# Antibody Recognition of a Strand Surface on the Chloroplast ATP Synthase Epsilon Chain

A surface built from strands asks a binder to cover hydrophobic side chains while also satisfying exposed backbone groups and nearby charges. The site examined here, on the epsilon chain of spinach chloroplast ATP synthase, posed this problem for a series of antibody Fv variants. All structures and changes in binding were computed, and none was checked by experiment.

Target sequence: MTLNLCVLTPNRSIWNSEVKEIILSTNSGQIGVLPNHAPTATAVDIGILRIRLNDQWLTLALMGGFARIGNNEITILVNDAERGSDIDPQEAQQTLEIAEANLRKAEGKRQKIEANLALRRARTRVEASNTISS

Starting design: VH: QVQLVQSGAEVKKPGSSVKVSCKASGGTYSDLDIHWVRQAPGQGLEYLGYILSFFNNINYNEKFKGRVTITADKSTSTAYMELSSLRSEDTAVYYCARGPRNAYRGAIQYWGQGTMVTVSS VL: DVVMTQSPLSLPVTLGQPASISCRSSQSLLLGVGPNALYWFQQRPGQSPRRLIYKASNRDSGVPDRFSGSGSGTDFTLKISRVEAEDVGVYYCMQGLEVPLTFGQGTKLEIK

Backbone model:
């Protein structure tokens, strides 16, 4: 049994294949989706999408959006997405350090909100670049 | 079975607008994920844009530069495409289309019967 | 925009003989680890398009097994093993990778 997974940005398809399972980060925590999962609609947080093909896991970094699940179909529309394997770990770490510095020097509510979002994105990219497939 | 039934043929003058409807029925999923494609007489297929109604995501072919508006009414399962500032080169059959199981973009499978729009003086 | 190029644009074929249509994209159509965002449609005279092949090589239900699709990346082929009279029409490839979705120019198949 399989799921049909589609991961999109506003005008491009990032992933469209059959998969065995996914683990999706939502604002209320991670959810696992297997075939015959009940219909669900959920916000997708800035975080990791894990995709199981046969006996291997792949990782995407997702920059927030929304998911529709039902009838063994999963459609995820996000602001941006990257495959973990496409992320340069050194570049991701440098971006994280910049985001941390920017948060430390942020002044006022708006700058702190923006700096925290950038930090969350940078952490997610580092995590995705370092995740080991099994 | 999935059916897409479109509104009837229209004859329009240059500079006016046309609004084509596409009523969806059948299938196992109620969301309106509809693509619009046109075909001028004797010509190939040209993509206009789509609506993914569940996500409120609408996207247009830039070629039409704001002349195309795509909307949906979930309560009637009907999508609409409006083309404004009509020119004679807009004479074409206009199709709506969708994929199976609410898959989108490259899953276009089911097509409406087409709506002929003729733009003439 | 992704440009789709078909060849030939006109394809006269004798009944019972094979036919082959080529489609090339200006960029790779790979989706994730295997599928290609490439689709084939048939348009019979006076009718709406009908999908034959999805994701480069998968036949839709009800499509005769004489139709097959192959290819990956940027180069794709639709084959008809034995052309029948009902196969007359125009054939289009389409990319489903990015908006605007784009079609090849069409290949008109005719019986000689």
């Amino acid at each position: 049994m399989t799921l049909n997974l589609c991961v999109l940005t506003p005008n491009r398809s990032i992933w469209n294949s059959e998969v065995k399972e996914i683990i999706l980060s939502t604002n209320s925590g991670q959810i696992g989706v297997l075939p015959n999962h009940a219909p669900t609609a959920t916000a997708v947080d800035i975080g990791i999408l894990r995709i199981r093909l046969n006996d291997q896991w792949l990782t995407l970094a997702l920059m927030g959006g929304f998911a529709r699940i039902g009838n063994n179909e999963i459609t995820i529309l996000v602001n941006d997405a990257e495959r973990g394997s496409d992320i340069d770990p050194q570049e991701a770490q440098q971006t994280l350090e910049i985001a941390e510095a920017n948060l430390r020097k942020a002044e006022g509510k708006r700058q702190k909100i923006e700096a925290n979002l950038a930090l969350r994105r940078a952490r997610t990219r580092v995590e995705a670049s370092n995740t080991i497939s099994s | 079975q999935v059916q897409l039934v479109q509104s009837g043929a229209e004859v329009k003058k240059p500079g006016s607008s046309v609004k084509v409807s596409c009523k969806a029925s059948g299938g196992t999923y109620s969301d309106l994920d509809i693509h619009w494609v046109r075909q001028a007489p004797g010509q190939g297929l040209e993509y206009l844009g789509y609506i993914l109604s569940f996500f409120n995501n609408i996207n247009y072919n830039e070629k039409f530069k704001g002349r195309v508006t795509i909307t949906a009414d979930k309560s009637t399962s009907t999508a609409y495409m409006e083309l404004s500032s009509l020119r004679s080169e807009d004479t074409a059959v206009y199709y709506c289309a969708r994929g199976p199981r609410n898959a989108y973009r490259g899953a276009i499978q089911y097509w409406g019967q087409g709506t002929m729009v003729t733009v003439s003086s | 925009d992704v440009v789709m190029t078909q060849s030939p644009l006109s394809l006269p074929v004798t009944l019972g003989q094979p036919a082959s249509i080529s489609c090339r994209s200006s960029q790779s159509l790979l989706l994730g680890v295997g599928p290609n965002a490439l689709y084939w449609f048939q348009q019979r005279p006076g009718q709406s398009p009908r999908r034959l092949i999805y994701k480069a090589s998968n036949r839709d239900s009800g499509v005769p097994d004489r139709f097959s699709g192959s290819g990956s990346g940027t180069d794709f082929t639709l084959k008809i093993s034995r052309v029948e009279a009902e196969d007359v029409g125009v054939y289009y490839c389409m990319q489903g990778l990015e908006v605007p979705l784009t079609f090849g120019q069409g290949t008109k198949l005719e019986i000689k």

Residues were numbered sequentially along each chain, without an antibody numbering scheme. In the starting model, the heavy chain covered target L8, F66, T75 and L77, formed salt bridges with target R68 and E73, and hydrogen-bonded to the backbone around target P10. The light chain lay along target N11 to S17. Each trial was made from, and compared with, the best variant so far, termed the working design.

## The target segment from L8 to S17

Trial 1 combined two heavy-chain replacements, Y to L at position 29 and R to V at position 105. The tyrosine had rested against target R68, while the arginine touched target L8 and N11 and hydrogen-bonded to the backbone of T9, P10 and R12. Following these replacements, predicted binding was about as strong as before, and neither was kept. The leucine made no steady contact and the valine retained only target L8, but new contacts, including those of heavy-chain N57 with target P10, may have compensated.

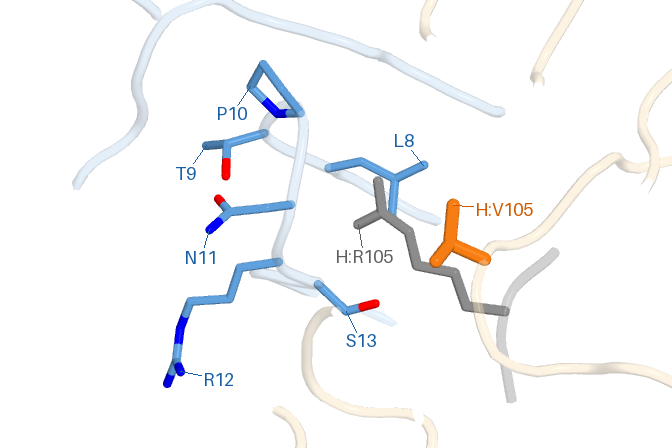
R to V at heavy-chain position 105 beside target L8 to S13, with the old side chain gray, the new one orange and target residues blue. Here and below, any dashes link polar atoms that lie close in one sampled model; a bond that most other predictions lack is treated as absent in the text.

Trial 2 evaluated Y to F at heavy-chain position 104, which touched target L8, and V to Y at light-chain position 99, which lay against target N11 and paired with its backbone. The variant was predicted to bind far more weakly than the working design. No reliable pose emerged, so the lost hydroxyl and the added bulk both remained possible causes.

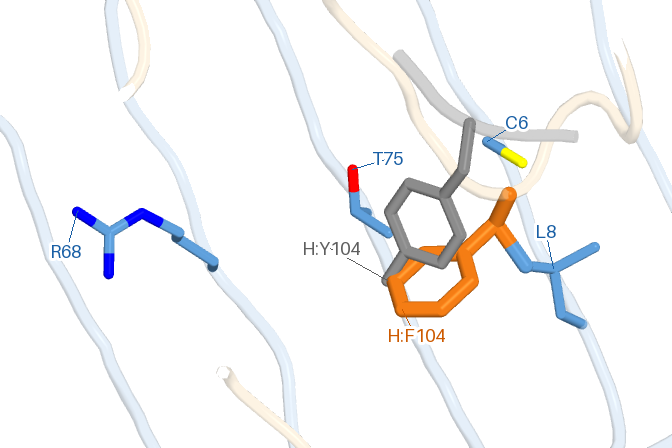
Y to F at heavy-chain position 104, with target C6, L8, R68 and T75.

Trial 3 introduced A to D at heavy-chain position 107 and A to L at light-chain position 37, where neither alanine had steadily touched the target. In the prediction, the pair left the antibody binding far more tightly, and this became the working design. The aspartate hydrogen-bonded to target N16, and the leucine packed against the same residue. The longer side chains plausibly reached an amide that the alanines could not, although their contributions were not separated.

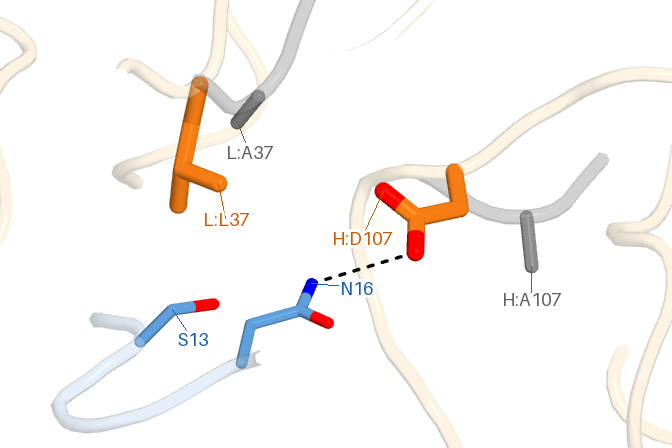
A to L at light-chain position 37 and A to D at heavy-chain position 107, with target S13 and N16.

Trial 4 paired R to Y at heavy-chain position 105, still bonded to the backbone around target P10, with P to V at light-chain position 35, which touched target N16. With these replacements, the modelled grip was about the same, and the working design stood. The tyrosine kept hydrogen bonds to the backbone of target T9 and P10 and lay against L8 and N11 to S13, whereas the valine only grazed the target. A positive charge at position 105 appeared dispensable.

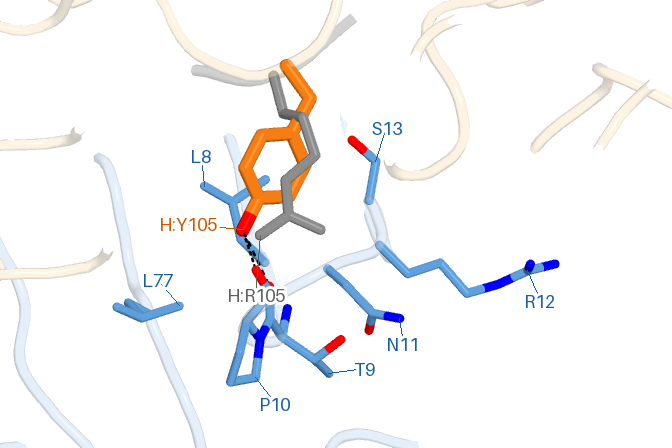
R to Y at heavy-chain position 105, with target L8 to S13 and L77.

## The charged patch at target R68 and E73

Trial 5 made the heavy-chain replacements D to E at position 31 and N to Y at position 102. The aspartate had formed a salt bridge with target R68, and the asparagine had brushed target R68, E73 and T75. Per the model, the pair probably lowered affinity greatly. The complex could not be placed with confidence; since charge was conserved, extra length or bulk was a possible cause.

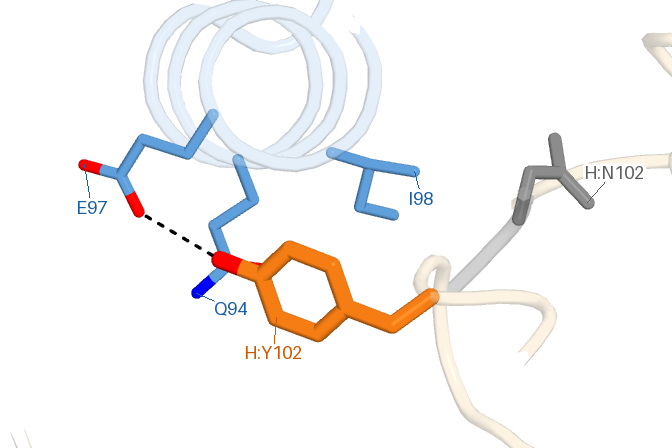
N to Y at heavy-chain position 102, with the old binder laid onto the new pose and target Q94, E97 and I98 drawn.

Trial 6 changed the same lightly engaged asparagine alone, N to T at heavy-chain position 102. Here the replacement kept predicted binding roughly steady and was not carried forward. The threonine hydrogen-bonded to target E73 through both side chain and backbone, while heavy-chain R101 lost contact with target N4. The new bonds may have done little more than replace bonds to water.

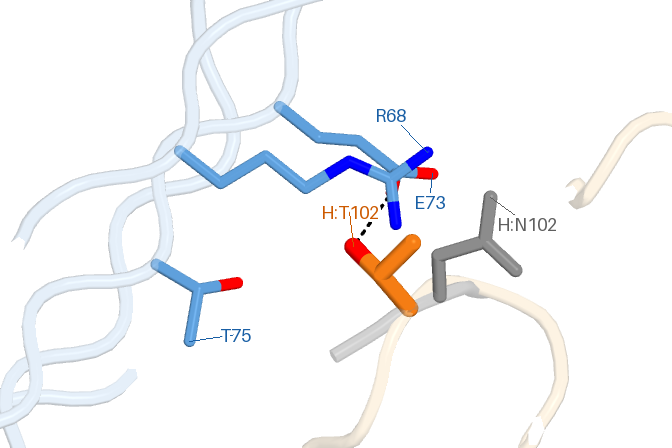
N to T at heavy-chain position 102, with target R68, E73 and T75.

## The target P10 loop and its adjoining strand

Trial 7 combined Y to V at heavy-chain position 50 with K to Y at light-chain position 55. The original residues had hydrogen-bonded to the backbone of target P10 and to target N16, respectively. Following these replacements, predicted binding was far weaker. No dependable pose resulted, but valine has no hydroxyl and tyrosine lacks the flexible amine of lysine, so either attachment could have failed.

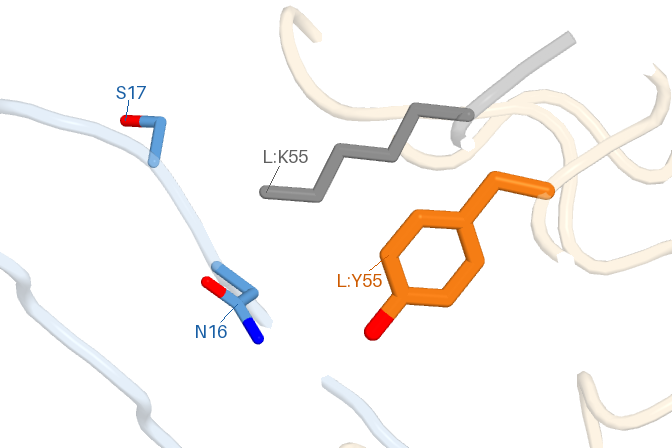
K to Y at light-chain position 55, with target N16 and S17.

Trial 8 evaluated A to P at heavy-chain position 103, which grazed target R68 and T75, and R to W at heavy-chain position 105, which bonded to the backbone around target P10. The variant was computed to bind about as strongly as the working design and was set aside. The proline backbone hydrogen-bonded to target R68, and the tryptophan covered target L8, N11 and R12. Losses elsewhere, including the contact of heavy-chain F54 with target A41, may have offset these gains.

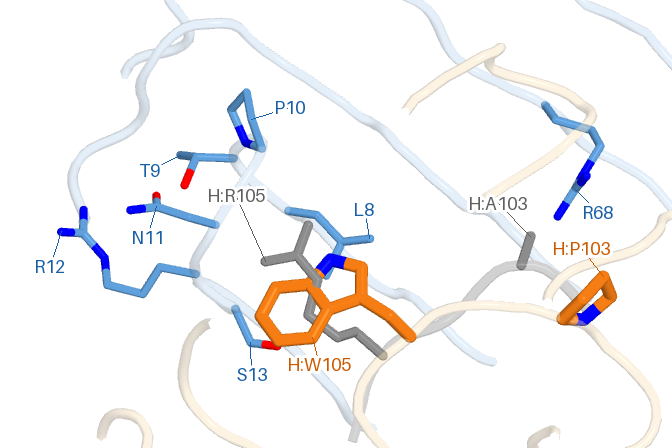
R to W at heavy-chain position 105 and A to P at heavy-chain position 103, with target L8 to S13 and R68.

Trial 9 made a single replacement, L to F at light-chain position 31. The leucine had nestled against target I14 and W15, with its backbone hydrogen-bonded to target R83. The change probably left the antibody binding far less tightly, according to the prediction. No trustworthy pose was obtained, but both residues are hydrophobic, which suggested that the size or shape of the ring was at fault.

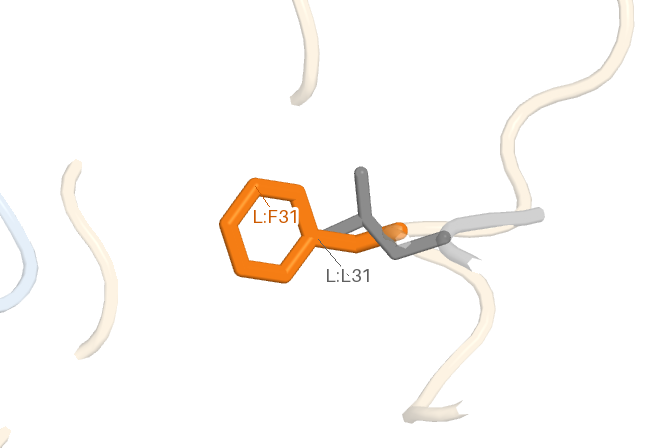
L to F at light-chain position 31, with the old binder laid onto the new pose and no target residue drawn.

Trial 10 introduced N to W at heavy-chain position 57, which touched target L77, and L to W at light-chain position 97, which lay against target R12 and paired with the backbone of target S13. With both tryptophans, the modelled grip was far worse. The pose was uncertain, and one or both rings may have been too large for the available space.

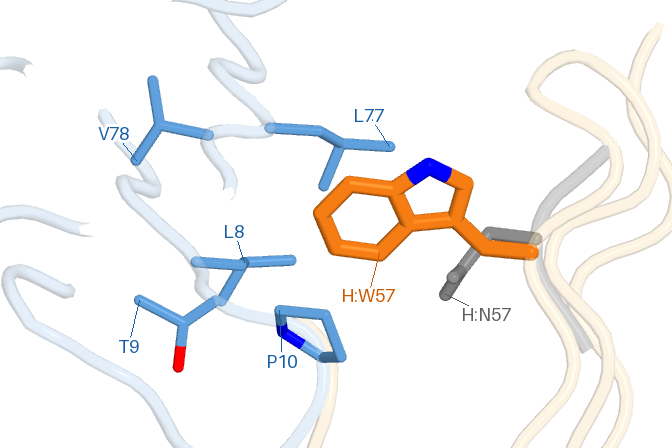
N to W at heavy-chain position 57, with target L8 to P10, L77 and V78.

## Heavy-chain loops around target E73

Trial 11 made the heavy-chain replacements R to H at position 101 and R to I at position 105. The former arginine had touched target N4 and formed a salt bridge with target E73; the latter had bonded to the backbone around target P10. Per the model, affinity probably changed little, and neither was retained. The histidine hydrogen-bonded to target E73, while the isoleucine packed against target L8 and R12 and bonded through its backbone to target S13. These contacts apparently substituted for those lost.

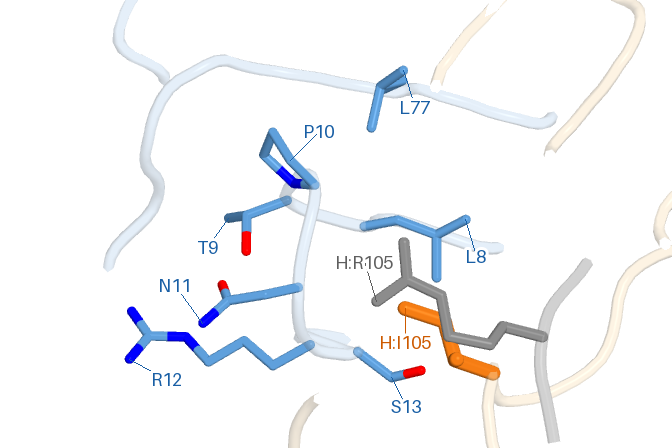
R to I at heavy-chain position 105, with target L8 to S13 and L77.

Trial 12 paired R to N at heavy-chain position 101, the partner of target E73, with G to S at light-chain position 32, which scarcely reached target R83. Here the replacements lowered predicted binding sharply. The asparagine hydrogen-bonded to target E73 and the serine backbone to target R83, but light-chain L37 lost target N16. Because the histidine variant had also lacked the salt bridge, its loss alone seemed an insufficient explanation.

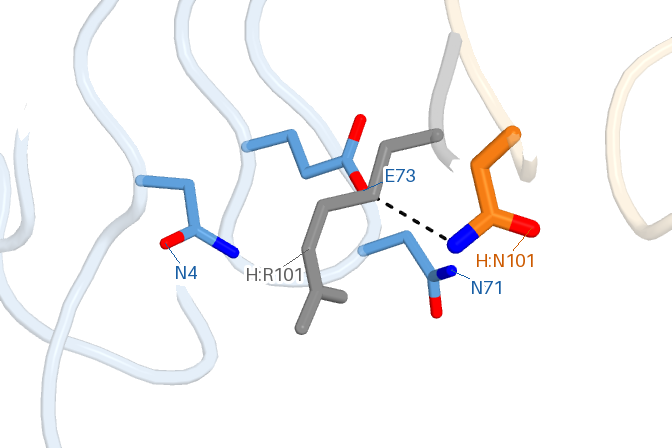
R to N at heavy-chain position 101, with target N4, N71 and E73.

Trial 13 combined D to Y at heavy-chain position 31, the salt-bridge partner of target R68, with P to N at light-chain position 35, which rested on target N16. Following these replacements, the antibody was predicted to bind more weakly. The tyrosine packed against and hydrogen-bonded to target R68 and E73, the asparagine bonded to the backbone of target N16, and the pose shifted. The new bonds may not have repaid the loss of the charge pair or of the rigid proline.

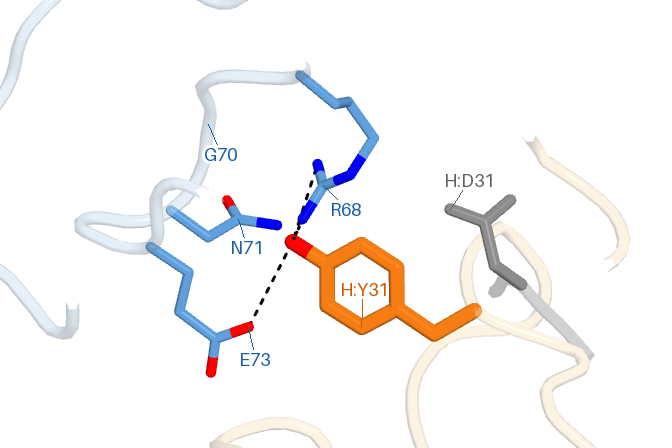
D to Y at heavy-chain position 31, with target R68, G70, N71 and E73.

## Target R12 and the neighbouring strand face

Trial 14 evaluated N to T at heavy-chain position 59 and R to W at heavy-chain position 105, both of which had hydrogen-bonded to the backbone of target P10. The variant was predicted to bind slightly more strongly than the working design and replaced it. The threonine only skimmed target P10 and N11, while the tryptophan covered target L8 and N11 to S13. Tryptophan had brought no net gain in trial 8, so its packing was not clearly responsible.

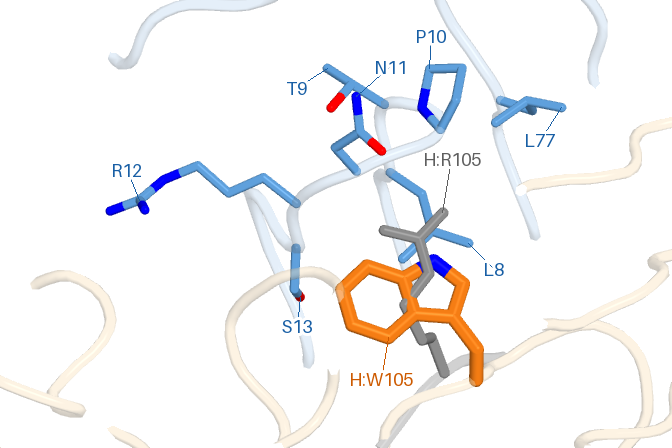
R to W at heavy-chain position 105, with target L8 to S13 and L77.

Trial 15 introduced F to E at heavy-chain position 54, which covered target A41 and R68, and L to W at light-chain position 97, which contacted target R12 and S13. The pair was expected to leave the antibody binding far less tightly. No convincing pose was found. Burying a carboxylate could have been costly, but the tryptophan, shared with trial 10, was also suspect.

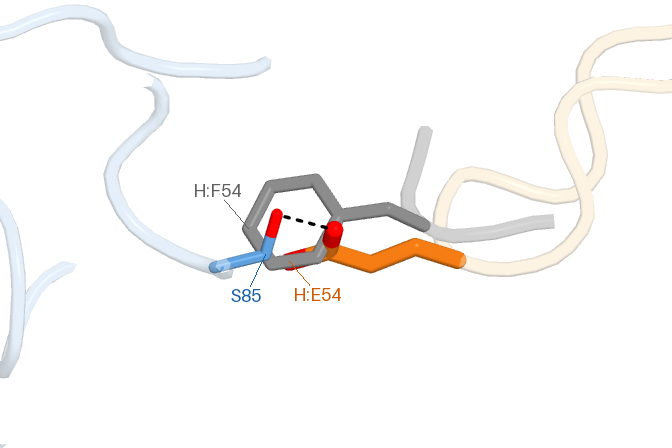
F to E at heavy-chain position 54, with the old binder laid onto the new pose and target S85 drawn.

Trial 16 combined R to H at heavy-chain position 101 with E to K at light-chain position 98, the respective salt-bridge partners of target E73 and R12. With these replacements, the modelled grip was far worse, and the pose was unresolved. As histidine had been tolerated in trial 11, repulsion between the lysine and target R12 was the likelier cause.

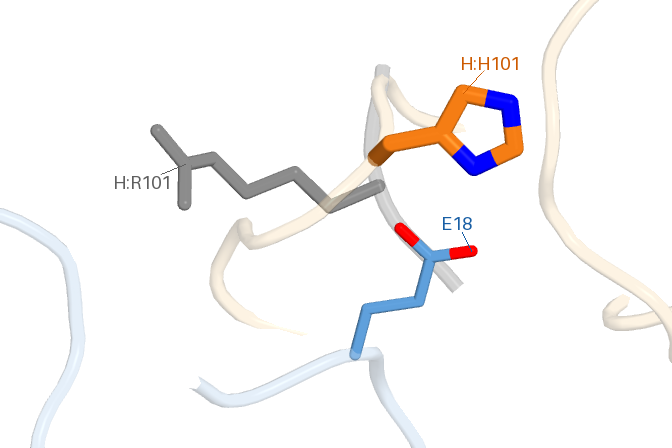
R to H at heavy-chain position 101, with the old binder laid onto the new pose and target E18 drawn.

Trial 17 made the single replacement W to R at heavy-chain position 105, removing the ring that covered target L8 and N11 to S13. Here the change raised predicted binding slightly and was kept. The arginine merely brushed target N16 and did not recover its earlier backbone bonds, so the contacts did not explain the gain.

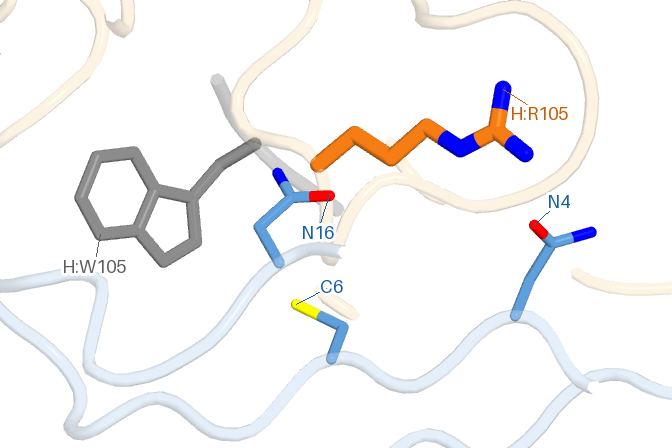
W to R at heavy-chain position 105, with the old binder laid onto the new pose and target N4, C6 and N16 drawn.

## The interface as a whole

The variant from trial 17 was the best overall, with predicted binding far stronger than at the start and a moderately confident interface. It carried N to T at heavy-chain position 59, A to D at heavy-chain position 107 and A to L at light-chain position 37.

Final design: VH: QVQLVQSGAEVKKPGSSVKVSCKASGGTYSDLDIHWVRQAPGQGLEYLGYILSFFNNITYNEKFKGRVTITADKSTSTAYMELSSLRSEDTAVYYCARGPRNAYRGDIQYWGQGTMVTVSS VL: DVVMTQSPLSLPVTLGQPASISCRSSQSLLLGVGPNLLYWFQQRPGQSPRRLIYKASNRDSGVPDRFSGSGSGTDFTLKISRVEAEDVGVYYCMQGLEVPLTFGQGTKLEIK

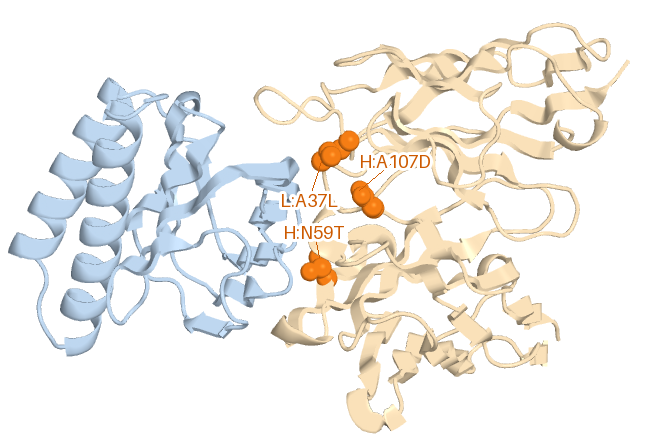
The final complex, with the target pale blue, the binder pale orange and side chains that differ from the start as orange spheres.

The predictions most clearly favored aspartate at heavy-chain position 107 together with leucine at light-chain position 37, although their initial contacts with target N16 did not persist in the final model. Threonine at heavy-chain position 59, the only net change after trial 3, was modestly favored. Heavy-chain position 105 accepted charged, aliphatic and aromatic residues.

The favored interface placed aromatic heavy-chain F54 and F55 on the strand face, acidic heavy-chain D31 against target R68, and a hydrogen-bond donor such as heavy-chain R101 against target E73. Heavy-chain Y50 and light-chain K55 supplied hydrogen bonds to target P10 and N16. Aliphatic light-chain L31, L97 and V99 followed target N11 to N16, with acidic light-chain E98 beside target R12. The predictions specifically disfavored phenylalanine at light-chain position 31. Less directly, because the evidence came from paired replacements, they argued against large rings at light-chain positions 97 and 99 and against a positive charge facing target R12.